An arginine at the end of a helix, flanked by an alanine and an aspartate, marks this site on rodent aldo-keto reductase family 1 member E2. Another helix and a lysine-rich loop lie nearby. The binder is a nanobody.

Target sequence: GLPFLPHEKWTVNFKTAPLFWFSQPGEEDLPLDPNGMVKPSDTNFLDTWEAMEDLVIKGLVKDIGVSNFNHEQLERLLNKPDLKIKPVTNQIECHPYHTQKNLISFCKARDVSVTAYRPLGGSREGTDLLNNPTIQRIAKHYGKSCAQILIRFQIQRNLIVIPKSTNPNRIQENIQVFDFELTEDHMDEIMSLDRHLRLVTFPT

Starting nanobody: QVQLVESGGGLVQAEGSLRLSCLVSGDNAMNHVMGWYRQAPGKQREFVARISKDGITGYADSVRGRFTISKDNSKKTLYLQMGSLQPEDTAVYYCRLDRLIIYWGQGTQVTVSS

The predicted pose of the binder on its target:
Amino acid sequence: GLPFLPHEKWTVNFKTAPLFWFSQPGEEDLPLDPNGMVKPSDTNFLDTWEAMEDLVIKGLVKDIGVSNFNHEQLERLLNKPDLKIKPVTNQIECHPYHTQKNLISFCKARDVSVTAYRPLGGSREGTDLLNNPTIQRIAKHYGKSCAQILIRFQIQRNLIVIPKSTNPNRIQENIQVFDFELTEDHMDEIMSLDRHLRLVTFPT
Amino acid sequence: QVQLVESGGGLVQAEGSLRLSCLVSGDNAMNHVMGWYRQAPGKQREFVARISKDGITGYADSVRGRFTISKDNSKKTLYLQMGSLQPEDTAVYYCRLDRLIIYWGQGTQVTVSS
Repeated sequence: GLPFLPHEKWTVNFKTAPLFWFSQPGEEDLPLDPNGMVKPSDTNFLDTWEAMEDLVIKGLVKDIGVSNFNHEQLERLLNKPDLKIKPVTNQIECHPYHTQKNLISFCKARDVSVTAYRPLGGSREGTDLLNNPTIQRIAKHYGKSCAQILIRFQIQRNLIVIPKSTNPNRIQENIQVFDFELTEDHMDEIMSLDRHLRLVTFPT
Repeated sequence: QVQLVESGGGLVQAEGSLRLSCLVSGDNAMNHVMGWYRQAPGKQREFVARISKDGITGYADSVRGRFTISKDNSKKTLYLQMGSLQPEDTAVYYCRLDRLIIYWGQGTQVTVSS
């Protein structure tokens, strides 16, 4: 079948954000943590990363990455004097109301992939992308659900996507996004919805 | 197996120029982020310059405008053109290759006399 991002992997939740995560040895998919966010202090995240590097070197985990790193935090990590292992991904909130254009460009220039969480937006009034008229119209045009449009949007931006669902029918629907392609005009329409709306915030 | 071999270091007078080279071995090695770092006596290794696989460059503030990073994929070589050198640029310069694991060269000494 068409592989999609795993829903569960090794996770290590620290009291300090950003969140760090793992995968088990022998797994080919990137590890993802859909549940917890912990923001590190400035000093602690470099020390924490050192411990995570040791786990990879010892073969206890396959890959390590970061969550909710801004450009300054990522730059500090990548320029750590004794860095041994680069983060494979930065997991960030990303959807049409918060497209993260600059942070994505920053990560890609450093060959750090970007993983989008909350790709369907929020559930509160005014944050729910499933009820957005532009998304609904585009979905109707392609004969797809709004969720499928939102997921395909991120895939066409070369992002890894974490769609959260416990409903088996929705899980099966969400992975059927490789049989169509959004046009450049439709991608531009979706990008234009950006309101810099963050649904999840962390102290700096 | 990835190997990085730096060359081109030496003694140069202030305001002079040097070009460092880093010969890179290994399959598809040039299709990754690469960079130069340096370590002055008694200091930690510090970032100097970076080039992405698509050619996007970045520099430390201390060298911006004086140093130029480049690469030649056909020669499997990373370069650092250093101009307007100052005594503060004296250091061992290391080539770095960013795959999942970070690879470092052995380093080449640059000494800038006043």

Every structure here is a model, and every binding outcome is a prediction from the modeled interface, not a measurement. Numbering is sequential along each chain, with no antibody scheme. Each variant is made from and compared with the best design so far, called the reference. Residues belong to the binder unless identified as the target's.

## Variant 1: T57A, G58D

With T57A and G58D in CDR2, computed binding goes up sharply. Position 57 has no stable contact before or after. G58 has none either, but D58 forms a salt bridge with target R110, despite sitting near the like charge of target E75. That bridge is the likely source of the gain, although the edits are not tested separately. Both carry forward into the new reference.

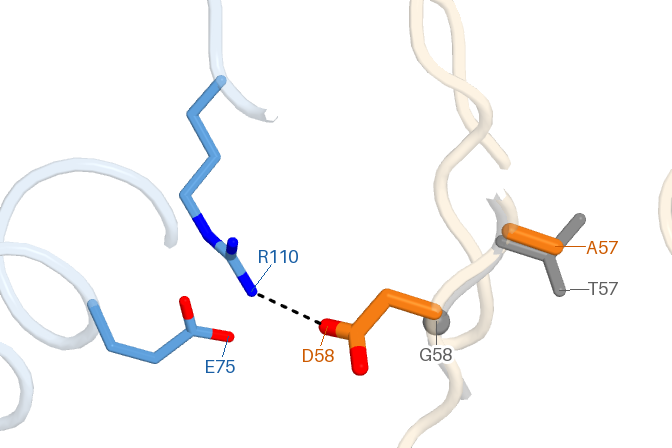
G58D and T57A near target E75 and R110, with old side chains gray, new ones orange and target residues blue. Throughout, dashed lines are the polar contacts of just the one model drawn; the text counts only contacts that most of the models share.

## Variant 2: V33D, R50K

V33D in CDR1 with R50K in CDR2 is predicted to be severely damaging. In the reference, V33 and R50 both rest against target R110, and R50 also makes a salt bridge with target E75 and a hydrogen bond to target N79. The variant cannot be placed reliably. Aspartate may suit the packing poorly, or lysine may fail to span arginine's partners. Neither edit is kept.

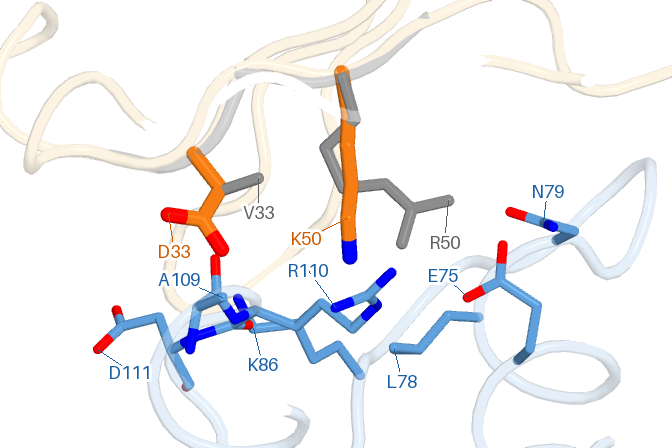
R50K and V33D laid onto the earlier design's pose, with target E75, N79 and R110.

## Variant 3: S52L, R99M

The variant with S52L in CDR2 and R99M in CDR3 outperforms the reference in silico. S52 lies against target A109, whereas the larger leucine also reaches target R110. Neighboring K53 gains packing and a backbone hydrogen bond with target A109. R99 has no steady partner, M99 only grazes target K86, and D98 loses its packing on that lysine. A snugger CDR2 plausibly explains the gain, though M99 may contribute. Both edits join the reference.

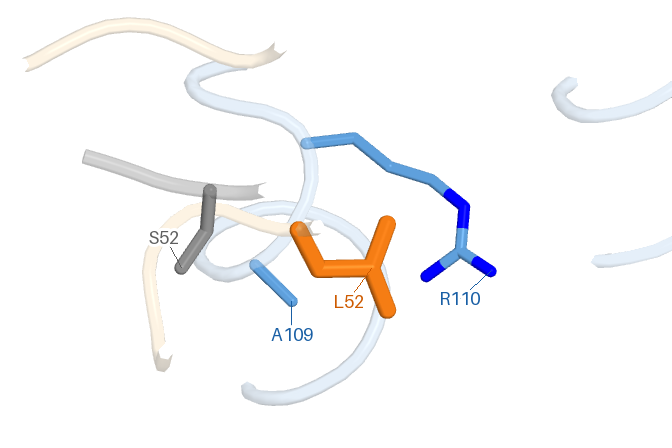
S52L beside target A109 and R110.

## Variant 4: R96K, L100I

Predicted binding is greatly reduced by R96K and L100I in CDR3. In the reference, R96 hydrogen bonds to the backbone of target L78, and L100 pairs backbone to backbone with target K86. No dependable pose emerges for the variant. The shorter lysine may miss arginine's bond, or the beta-branched isoleucine may disturb the backbone pairing. The reference stands.

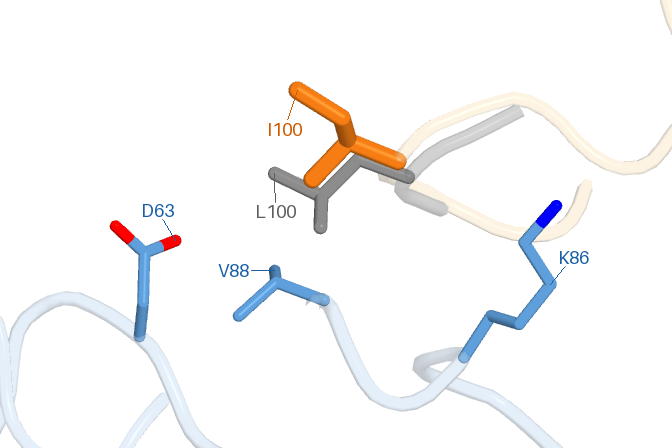
L100I with target D63, K86 and V88.

## Variant 5: V33S, M34L

V33S and M34L, both in CDR1, send computed binding far down and are dropped. The new contacts are unknown because the model is uncertain. Serine offers less nonpolar surface than valine for packing against target R110. M34 has no stable target contact, so any effect there is probably indirect, perhaps through the nanobody's core.

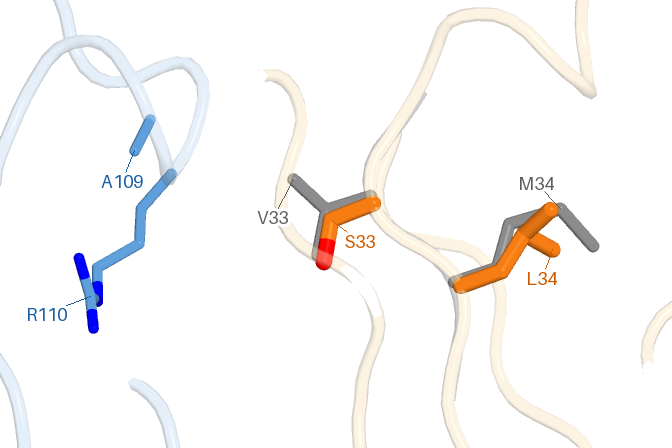
V33S and M34L near target A109 and R110.

## Variant 6: V33Y, R96L

Combining V33Y in CDR1 with R96L in CDR3 gives a design predicted to bind much worse. Its placement is unreliable. Leucine's side chain cannot replace the hydrogen bond from R96 to the backbone of target L78, and tyrosine adds bulk where valine meets target R110. Either could matter, and both are left behind.

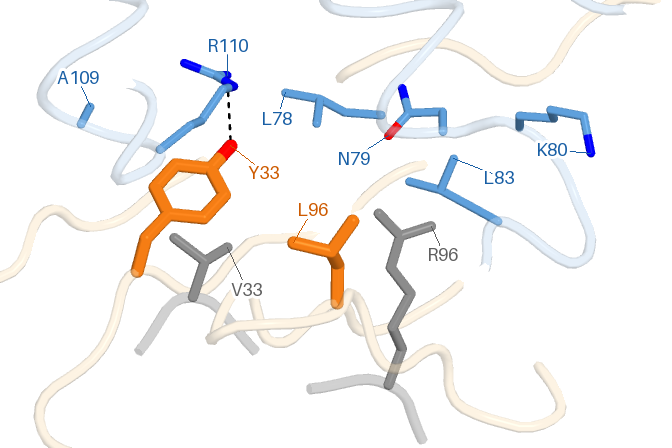
V33Y and R96L with target L78, N79, A109 and R110.

## Variant 7: L52M, I102L

With L52M in CDR2 and I102L in CDR3, the design underperforms badly in silico. In the reference, L52 covers target A109 and R110, while I102 nestles against target L83, K84 and I85 and shares a backbone hydrogen bond with that lysine. The variant has no trustworthy pose. Since both edits preserve hydrophobicity, shape seems to matter at one or both positions. The reference is unchanged.

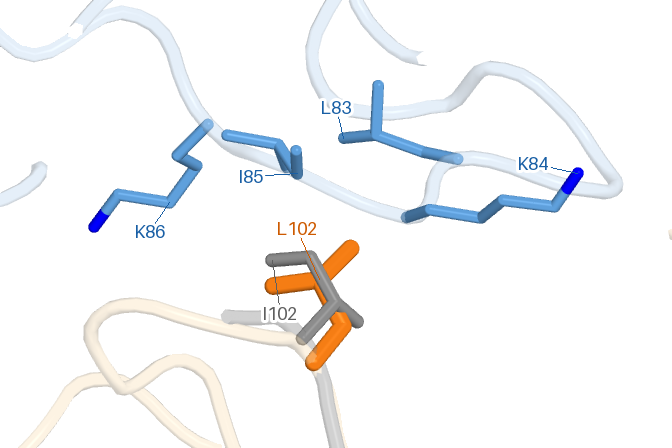
I102L beside target L83, K84, I85 and K86.

## Variant 8: A29L, L100R

Predicted binding is improved by A29L in CDR1 and L100R in CDR3. Arginine keeps the backbone pairing of L100 with target K86, and adds a salt bridge to target D63 and a hydrogen bond to the backbone of target K62. I102 gives up its packing on target I85. Position 29 has no stable contact in either form, so the gain probably comes from the long, charged side chain reaching polar partners that leucine cannot use. The reference now takes both edits.

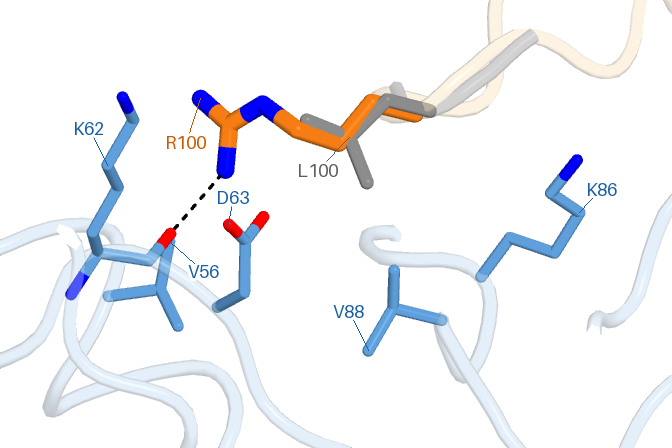
L100R with target V56, K62, D63, K86 and V88.

## Variant 9: V33Y, D58Q

V33Y in CDR1 with D58Q in CDR2 is predicted to bind far worse and is set aside. Tyrosine still lies against target R110, but neutral glutamine loses the salt bridge and only brushes target E75 and R110. Framework R45, F47 and W104 lose interactions with target P81, N79 and L83, respectively, while D98 regains packing on target K86. The missing charge is a likely cause, though tyrosine may also shift the binder.

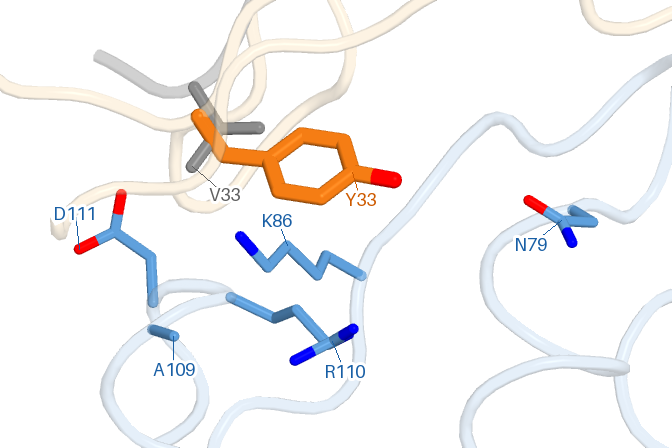
V33Y with target N79, K86, A109, R110 and D111.

## Variant 10: D58H, I102Q

Computed binding goes down steeply with D58H in CDR2 and I102Q in CDR3. Without a reliable pose, only the chemistry suggests why. Histidine lacks the negative charge that pairs with target R110, and glutamine puts a polar group where isoleucine packs against target L83 and K84. Neither is retained.

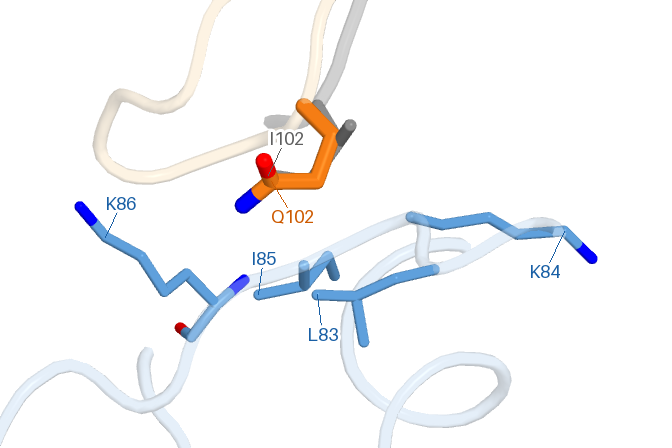
I102Q beside target L83, K84, I85 and K86.

## Variant 11: I101V, I102T

The CDR3 pair I101V and I102T strongly underperforms in silico. Position 101 only skims the target in either form. T102 keeps the packing on target L83 and K84 and the backbone pairing, and adds hydrogen bonds to both residues' backbones. Elsewhere, R45 loses its bond to target P81. The new polar contacts may not repay the loss of that bond and of nonpolar bulk. The reference holds.

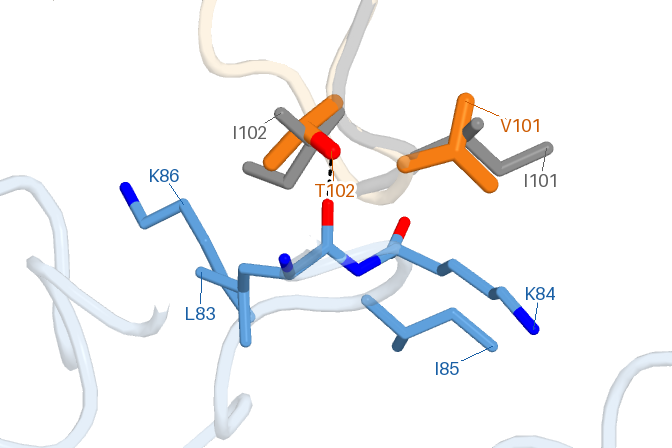
I102T and I101V with target L83, K84, I85 and K86.

## Variant 12: L52I, I102N

L52I in CDR2 and I102N in CDR3 are together predicted to be highly damaging, and are discarded. The model leaves the binder's position uncertain. Isoleucine moves the side-chain branch beside target A109 and R110, while the polar asparagine is probably a poor substitute for I102 against target L83 and K84.

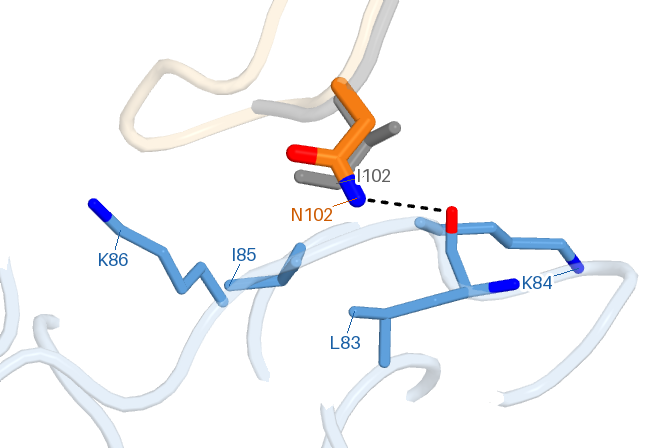
I102N near target L83, K84, I85 and K86.

## Variant 13: D58S, D98N

With D58S in CDR2 and D98N in CDR3, predicted binding is much reduced. Serine loses the bridge to target R110 and finds no other partner, while position 98 stays in marginal contact with target K86. Framework Y37 loses its hydrogen bond to target N79, and Q44 and R45 lose interactions with target P81. The lost charge at 58 is again the likelier cause. Neither edit carries forward.

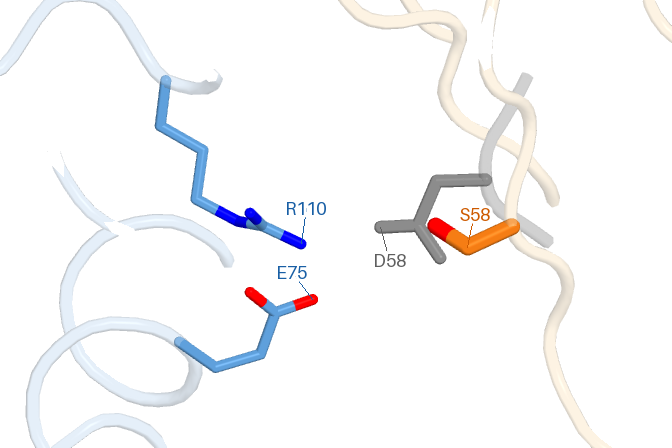
D58S with target E75 and R110.

## Variant 14: L52P, K53L

L52P and K53L in CDR2 are predicted to be tolerated, leaving computed binding about level. Proline keeps contact with target A109 but not target R110. L53 loses the salt bridge to target D111, yet retains its packing and the backbone bond to target A109. Y37 gains contacts with target L78 and N79, and D54 with target A109, which may compensate. With no clear gain, the reference stays.

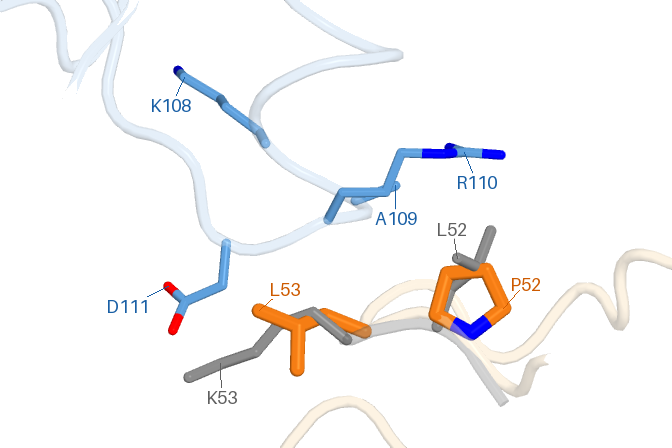
K53L and L52P beside target K108, A109, R110 and D111.

## Variant 15: D54L, D58Y

The design with D54L and D58Y in CDR2 is predicted to bind much worse and is not adopted. Position 54 loses a faint contact with target A109, and tyrosine trades the salt bridge for a glancing touch on target R110. L52 packing and the K53 backbone bond at target A109 also disappear, as does the R45 bond to target P81. Lost charge or added bulk may unseat CDR2.

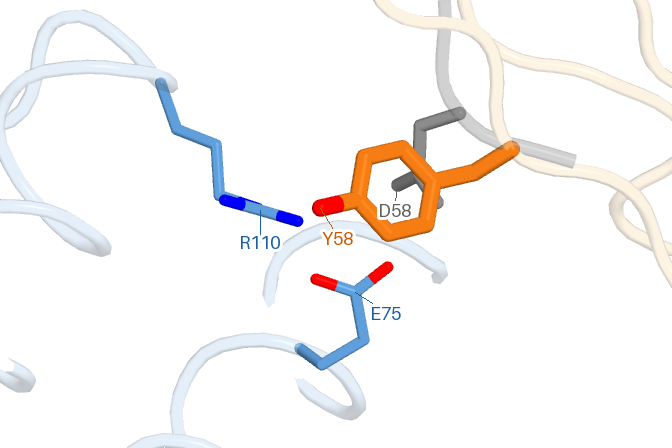
D58Y near target E75 and R110.

## Variant 16: R50G, L52I

R50G with L52I, both in CDR2, brings computed binding sharply down. Glycine forfeits the salt bridge to target E75 and the hydrogen bond to target N79, and Q44 and R45 let go of target P81. I52 still contacts target A109 and R110, which points to the missing arginine as the main cause. The reference is retained.

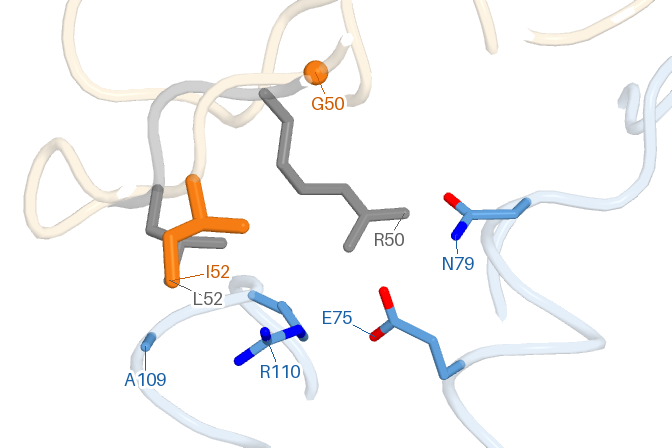
L52I and R50G with target E75, N79, A109 and R110.

## The final design and what the predictions favor

The best design is variant 8, which carries A29L, S52L, T57A, G58D, R99M and L100R. It is predicted to bind far better than the starting nanobody, and its interface is modeled with confidence.

Final sequence: QVQLVESGGGLVQAEGSLRLSCLVSGDNLMNHVMGWYRQAPGKQREFVARILKDGIADYADSVRGRFTISKDNSKKTLYLQMGSLQPEDTAVYYCRLDMRIIYWGQGTQVTVSS

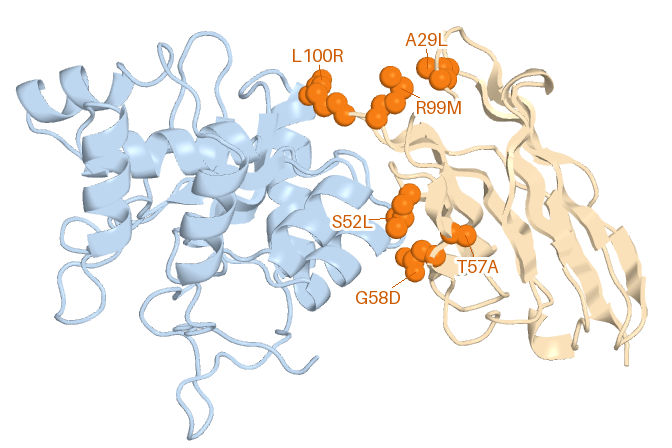
The final complex, with the target pale blue, the binder pale orange and side chains that differ from the start as orange spheres.

Around target R110, the predictions favor aspartate at 58 for the charge, with valine at 33 and leucine at 52 for packing. They favor arginine at 50 for target E75 and N79, at 96 for the backbone of target L78, and at 100 for target K62 and D63. Isoleucine at 102 suits target L83 and K84, where CDR3 pairs with the loop's backbone. Framework Y37, Q44, R45, F47 and W104 complete the interface along target N79 to L83.

Because all edits come in pairs, these preferences are inferences. Positions 52 and 53 show some latitude, and the bridge to target D111 appears replaceable. The predictions argue against removing the acid at 58, shortening the arginines at 50 and 96, or replacing V33 or I102, whether with polar residues or with hydrophobic ones of another shape.